Designing a minibinder for an Hpt domain

A site built from helices poses a chemical problem: oily side chains lie among charged and polar ones, and a binder must cover the former without stranding the latter away from water or a partner. Here the target is an Hpt domain-containing protein from a Chitinophagaceae bacterium, and the binder has 70 residues. All structures and outcomes below are computed, and none comes from an assay.

Target sequence: MSEDLIDYSFLEELSGGAPQYKYDILGIFLDTMNEGLHNLANHITSDDFEAIEKQAHALKSPSGIVKVKGMHEIFQKIEHLGRERTGKEEIMQLFAEVQSTYQAAKPILEEERAKNEKLLDKEE

Starting binder: VKRELMKRIEELERRLELFEELFLMFIDGLDDDDDDEDFREELIERFVRIFERVEDDLERVIEEYEEEEQ

Folding the sequences together gives this model.
């Protein structure tokens, strides 16, 4: 059940199964999510709806590449509410949900990245 | 051998196109805010390394294909 949290099929297609590409793409995804979720939290605290919209938009597309269940839809909802400049309580609930989902996925993604790093060492 | 090499070339070209789209999605999402300049620069460098690896692989396969051409 929790092993279906992440759909790697697009990552495999994009990388062609090559460990160097998977290692790099996963790292970029993790760093982008870590930075973006931190910034989104600050924008929500500041009631900066324009920044909420832009940050949610920026996180929506990467969520389609490393497909963590539900995240793309949640960012899309946050983006919409930010564009309408309304619904801070709903935005806070959605953010709590996406943050919880990412925290569950993060160690799994980190383990997958570490696995590909070991494969690069063997190619030496 | 020539058919397999041509399939490999086509696969690498498709991968390059997908990486270009991926790059634009990540960069387009970054704001011009000053507090993210170092992150933006590092992200660009990571993608440049990816492009260089794909280009190197493509060059190698093209050279093998040309050697099979008689």
């Amino acid at each position: 059940m929790s092993e279906d949290l992440i759909d790697y099929s697009f990552l495999e297609e994009l990388s062609g199964g090559a460990p160097q590409y998977k290692y790099d793409i996963l790292g970029i995804f993790l760093d982008t999510m870590n930075e973006g979720l931190h910034n989104l939290a600050n924008h929500i605290t500041s009631d900066d709806f324009e920044a909420i919209e832009k940050q949610a938009h920026a996180l929506k597309s990467p969520s389609g590449i490393v497909k963590v269940k539900g995240m793309h839809e949640i960012f899309q909802k946050i983006e919409h509410l930010g564009r309408e400049r309304t619904g801070k309580e709903e935005i806070m609930q959605l953010f709590a949900e996406v943050q919880s989902t990412y925290q569950a996925a993060k160690p799994i993604l980190e383990e997958e990245r570490a696995k590909n790093e070991k494969l690069l060492d063997k190619e030496e | 051998v020539k058919r397999e090499l041509m399939k490999r070339i086509e696969e690498l070209e498709r991968r390059l196109e997908l990486f270009e789209e991926l790059f634009l999605m990540f960069i387009d999402g970054l704001d011009d805010d000053d507090d993210d300049e170092d992150f933006r620069e590092e992200l660009i460098e990571r993608f440049v390394r990816i492009f260089e690896r794909v280009e190197d692989d493509l060059e190698r396969v093209i050279e093998e294909y040309e050697e099979e051409e008689q």

Each round modifies the best design so far and is compared with it. Substitutions carry forward only when the design ranks better. Residues belong to the binder unless marked as the target's.

1. Q: What comes of glutamate in place of Arg15 and alanine in place of Phe19, both in the first helix? A: The design ranks worse. Neither it nor the starting binder can be placed reliably on the target, so contacts offer no explanation.

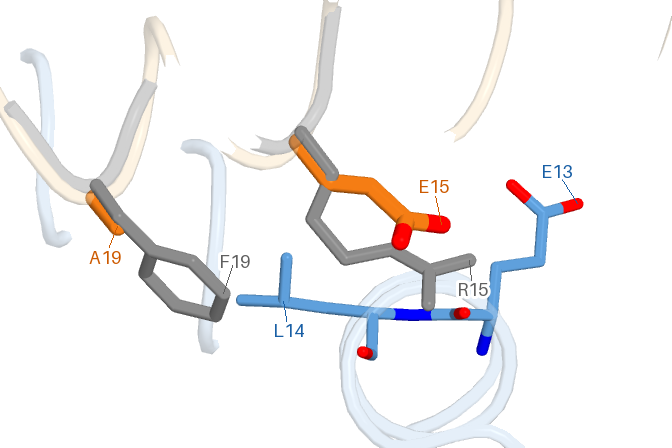
Arg15 to glutamate and Phe19 to alanine near target Glu13 and Leu14, with old side chains gray, new ones orange and target residues blue. These views use one predicted model apiece and draw its polar contacts as dashes; some don't hold up in repeat predictions, and the text doesn't count them.

2. Q: What about phenylalanine in place of Leu30 and glutamate in place of Asp32, late in that helix? A: Predicted binding is stronger, and both are kept. A credible pose emerges, with Phe30 against target Thr32 and Glu32 lacking a steady partner. The ring may supply useful nonpolar surface, though the substitutions are not tested separately.

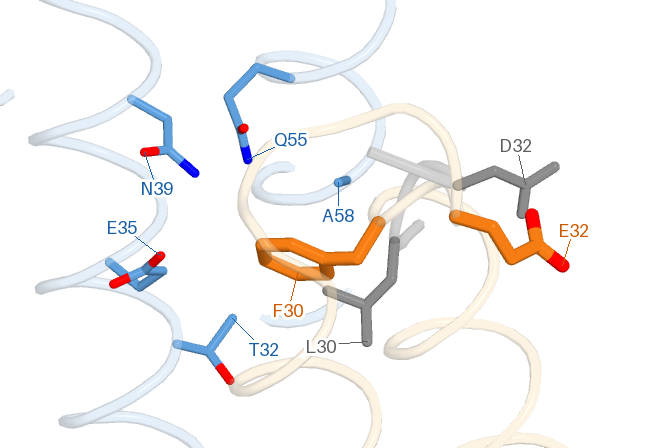
Leu30 to phenylalanine and Asp32 to glutamate, with target Thr32, Glu35 and Gln55.

3. Q: How do isoleucine in place of Phe19 and valine in place of Ile50, in the second helix, fare? A: Predicted affinity falls, and the pose becomes uncertain. Phe19 had touched target Leu14, Tyr21 and Ile25, and Ile50 target Tyr21 and Asp24. The smaller replacements may fit this patch poorly.

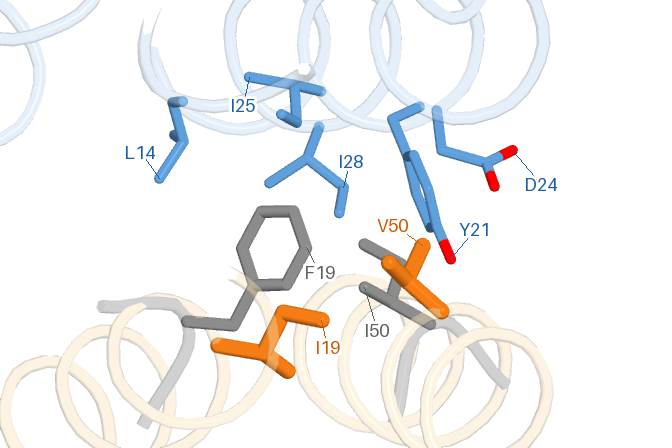
Phe19 to isoleucine and Ile50 to valine, with target Leu14, Tyr21 and Ile25.

4. Q: What follows from tryptophan in place of Gly29 and arginine in place of Phe39? A: The design ranks far worse and has no dependable pose. Gly29 had grazed target Ala58, where a bulky ring may not fit. Arginine also replaces a second-helix ring that lay against target Asp31, Thr32 and Glu35.

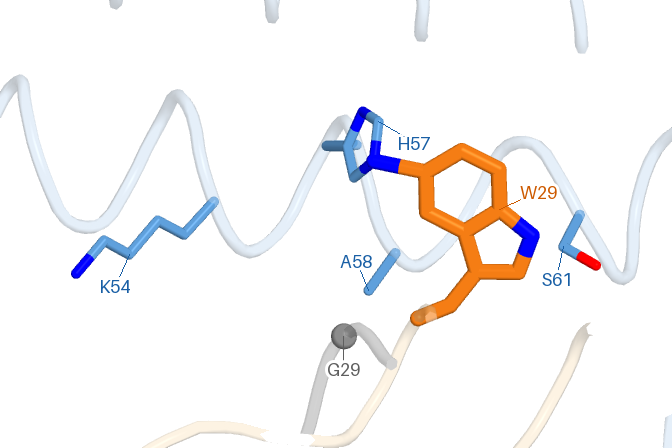
Gly29 to tryptophan, with target His57 and Ala58.

5. Q: And valine in place of Phe39, alanine in place of Ile44, glutamine in place of Glu59 and arginine in place of Glu64? A: Predicted binding is weaker, and placement is unclear. Of these second-helix residues only Phe39 had steady target contacts, making its loss the likeliest cause.

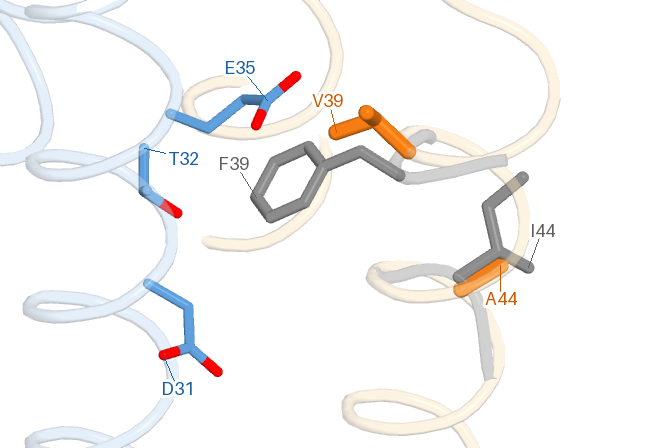
Phe39 to valine and Ile44 to alanine, with target Asp31, Thr32 and Glu35.

6. Q: What happens with arginine in place of Phe39 and tyrosine in place of Arg46? A: The variant scores below the best design so far, without a reliable pose. Arg46 had made a salt bridge to target Asp31 and a hydrogen bond to the backbone of target Gly27. Neutral tyrosine cannot keep that bridge, and the Phe39 ring is gone too.

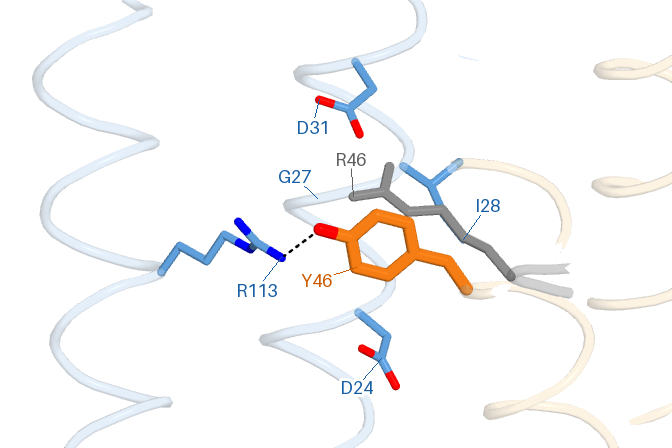
Arg46 to tyrosine, with target Gly27, Asp31 and Arg113.

7. Q: What do glutamate in place of Met25 and methionine in place of Phe26 do, midway along the first helix? A: Predicted affinity rises, and both carry forward. Glu25 adds a hydrogen bond to target Ser61. Met26 holds target Ile28, Thr32 and Pro62 but gives up Ile65, while binder Leu22 gains target Ser61 and Pro62. The new bond or methionine's flexibility may seat the helix better.

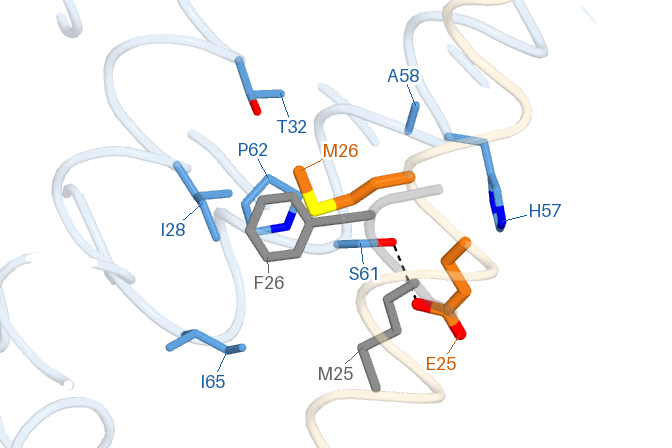
Met25 to glutamate and Phe26 to methionine, with target Ile28, Ser61 and Pro62.

8. Q: How about glutamine in place of Arg15 and alanine in place of Glu68, near the binder's end? A: This ranks worse. Gln15 hydrogen bonds to the backbone of target Leu14 and Ser15 but loses arginine's packing against target Leu14 and Tyr21. Binder Leu22 also leaves target Ser61 and Pro62. Position 68 has no steady contact, so the lost packing may be responsible.

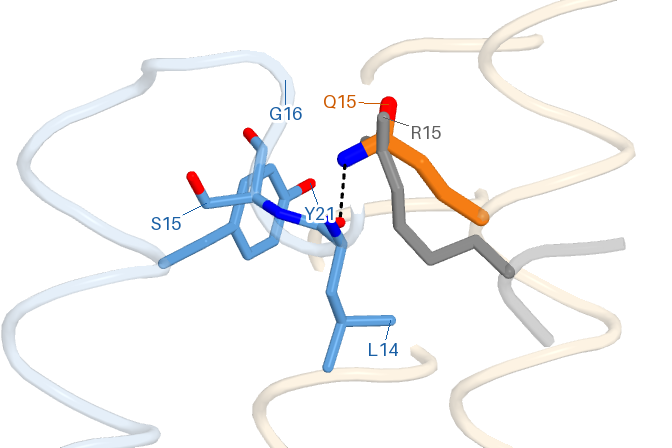
Arg15 to glutamine, with target Leu14, Ser15 and Tyr21.

9. Q: What results from tyrosine in place of Met26 and glutamine in place of Asp36, in the loop? A: Predicted binding is weaker. Tyr26 adds target Ile65, and Gln36 bonds to target Gln55 instead of Asn39. However, Leu22 loses target Ser61 and Pro62, and Phe30 loses target Glu35, suggesting that the helix shifts.

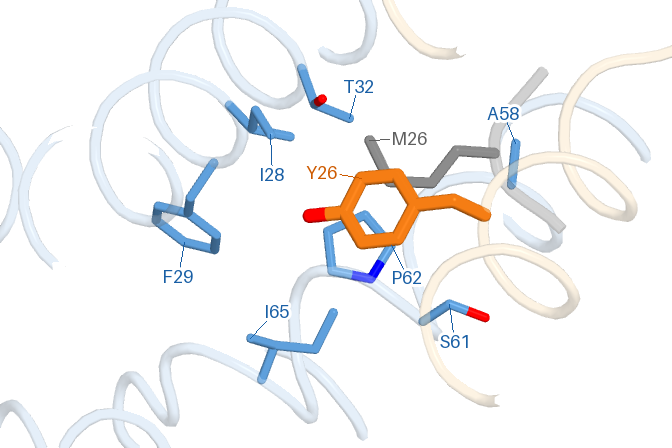
Met26 to tyrosine, with target Ile28, Pro62 and Ile65.

10. Q: What of tyrosine in place of Leu22 and lysine in place of Asp35? A: Predicted affinity falls. Tyr22 trades target Pro62 for Phe10, and binder Arg15 loses its bond to target Leu14. Loop position 35 stays unengaged, so the ring may be the poorer fit.

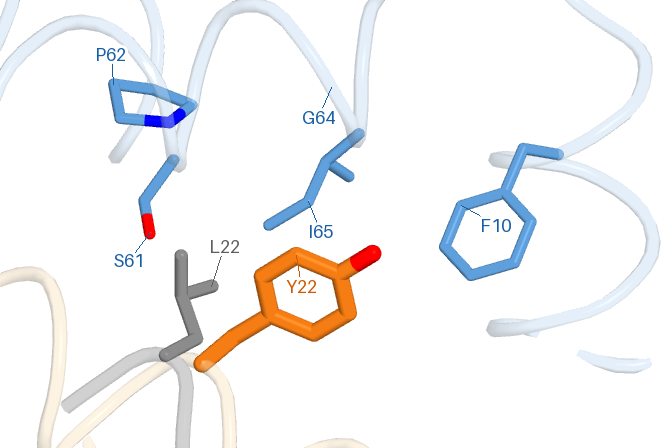
Leu22 to tyrosine, with target Phe10, Ser61 and Ile65.

11. Q: How do glutamine in place of Glu25 and asparagine in place of Phe30 perform? A: Predicted binding is far weaker, with no trustworthy pose. Glu25 had bonded to target Ser61, and Phe30 had covered target Thr32, Glu35, Gly36 and Gln55. Glutamine can still hydrogen bond, but small, polar asparagine probably cannot replace the ring.

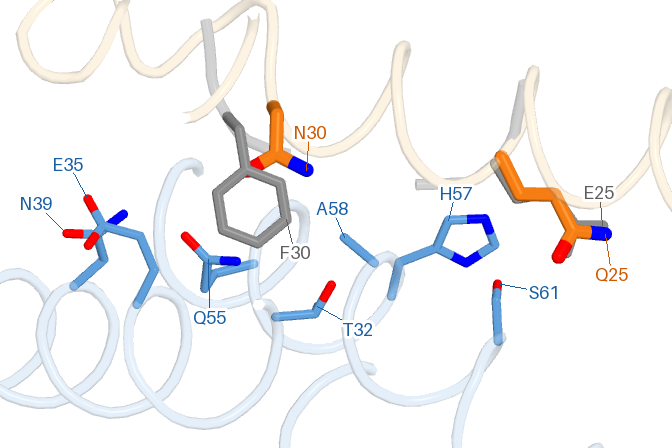
Glu25 to glutamine and Phe30 to asparagine, with target Thr32, Gln55 and Ser61.

12. Q: And histidine in place of Leu22 with lysine in place of Glu32? A: The design ranks worse. His22 hydrogen bonds to target Ser61 and Lys32 pairs with target Asp48, but Glu25 loses its own bond to that serine and Met26 leaves target Thr32. The new polar contacts may come at the expense of better ones.

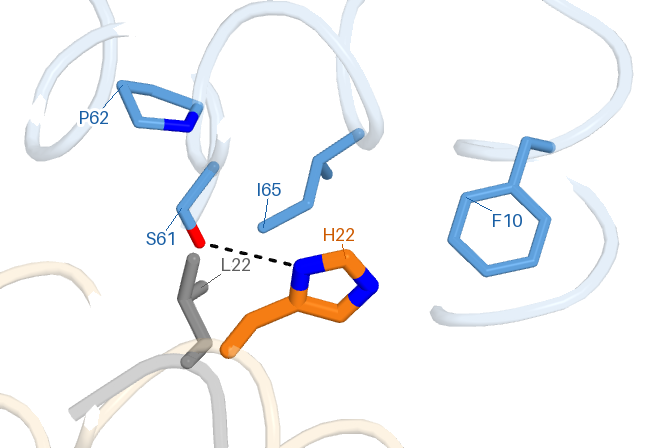
Leu22 to histidine, with target Ser61 and Ile65.

13. Q: What comes of histidine in place of Arg14, glutamine in place of Arg15, alanine in place of Asp33 and serine in place of Asp35? A: The variant scores far above the best design so far, and all four stay. His14 hydrogen bonds to target Glu13, and Gln15 to the backbone of target Leu14 and Ser15. Ala33 nestles against target Lys54 and Gln55, which aspartate did not, while Ser35 remains free. Since Gln15 also appears in round 8's losing pair, its companions probably matter.

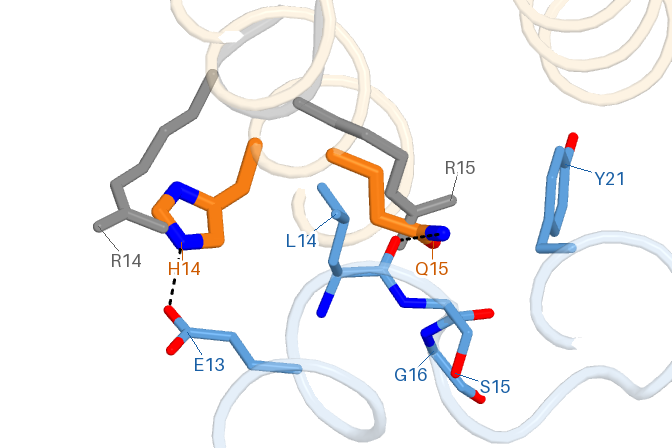
Arg14 to histidine and Arg15 to glutamine, with target Glu13, Leu14 and Ser15.

14. Q: What happens with methionine in place of Phe30 and leucine in place of Ala33? A: Predicted affinity falls. Leu33 adds target Ala58, but Met30 loses the ring's hold on target Thr32 and Ala58, which plausibly outweighs the gain.

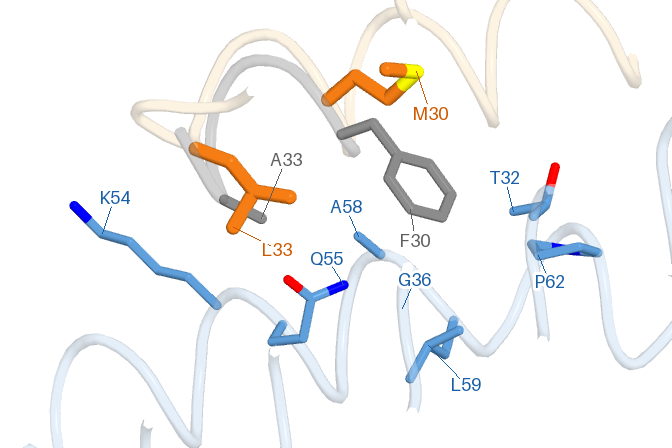
Phe30 to methionine and Ala33 to leucine, with target Thr32, Lys54 and Ala58.

15. Q: What about tyrosine in place of Phe19, valine in place of Ala33, methionine in place of Val54 and serine in place of Asp57? A: The design ranks far worse. Val33 and Met54 keep their predecessors' partners. Tyr19 loses target Tyr21 and Ile25, and Ser57 drops aspartate's hydrogen bond to target Tyr21, so a looser grip around that ring is a likely cause.

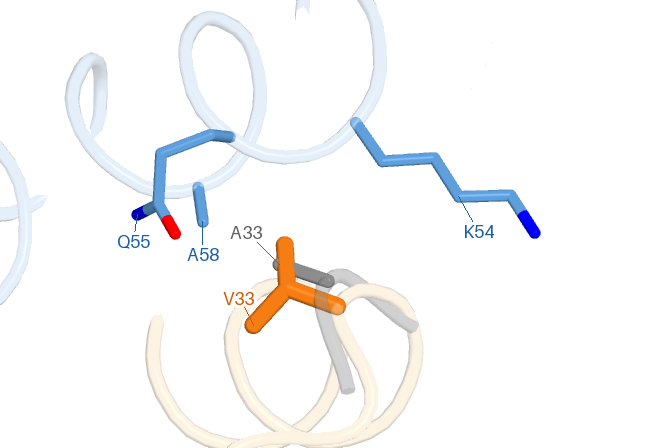
Ala33 to valine, with target Lys54, Gln55 and Ala58.

16. Q: How do leucine in place of Phe19 and aspartate in place of Glu42 fare? A: Predicted binding is stronger, and both are kept. Leu19 retains target Leu14 and Ile25, though not Tyr21. The shorter Asp42, in the second helix, no longer sits close to target Asp31, probably easing repulsion. The gain comes despite His14 losing its bond to target Glu13.

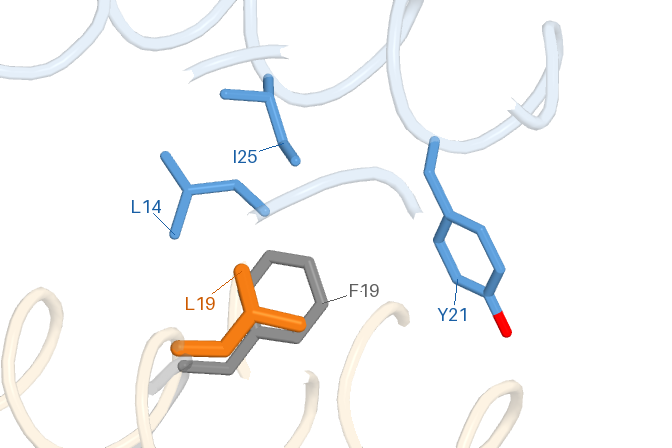
Phe19 to leucine, with target Leu14, Tyr21 and Ile25.

The best design overall comes from round 16. It ranks far better than the start and has a confidently predicted interface.

Final binder: VKRELMKRIEELEHQLELLEELFLEMIDGFDEADSDEDFREDLIERFVRIFERVEDDLERVIEEYEEEEQ

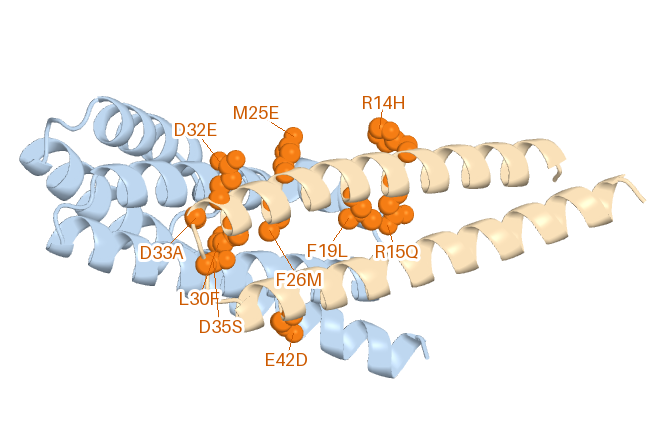
The final complex, with the target pale blue, the binder pale orange and side chains that differ from the start as orange spheres.

The predictions favor two helices presenting a nonpolar face. Leu19 and Leu22 cover target Leu14, Ile25 and Ile65, flexible Met26 spans target Ile28 and Pro62, and aromatic Phe30 and Phe39 meet target Thr32. Leu43 and Phe47, never varied, lie against target Ile28, while Ile50 and Val54 touch target Tyr21.

Around that face they favor small Ala33 and matched polar groups: Gln15 for the target's backbone, Glu32 for target Lys54, Arg46 for target Asp31, Arg53 for target Asp24 and Asp57 for target Tyr21. They argue against removing the rings at binder positions 30 and 39, placing tyrosine at 19, 22 or 26, adding bulk at 29 or 33, and holding an acid close to target Asp31. Because every round combines substitutions, these preferences remain inferences.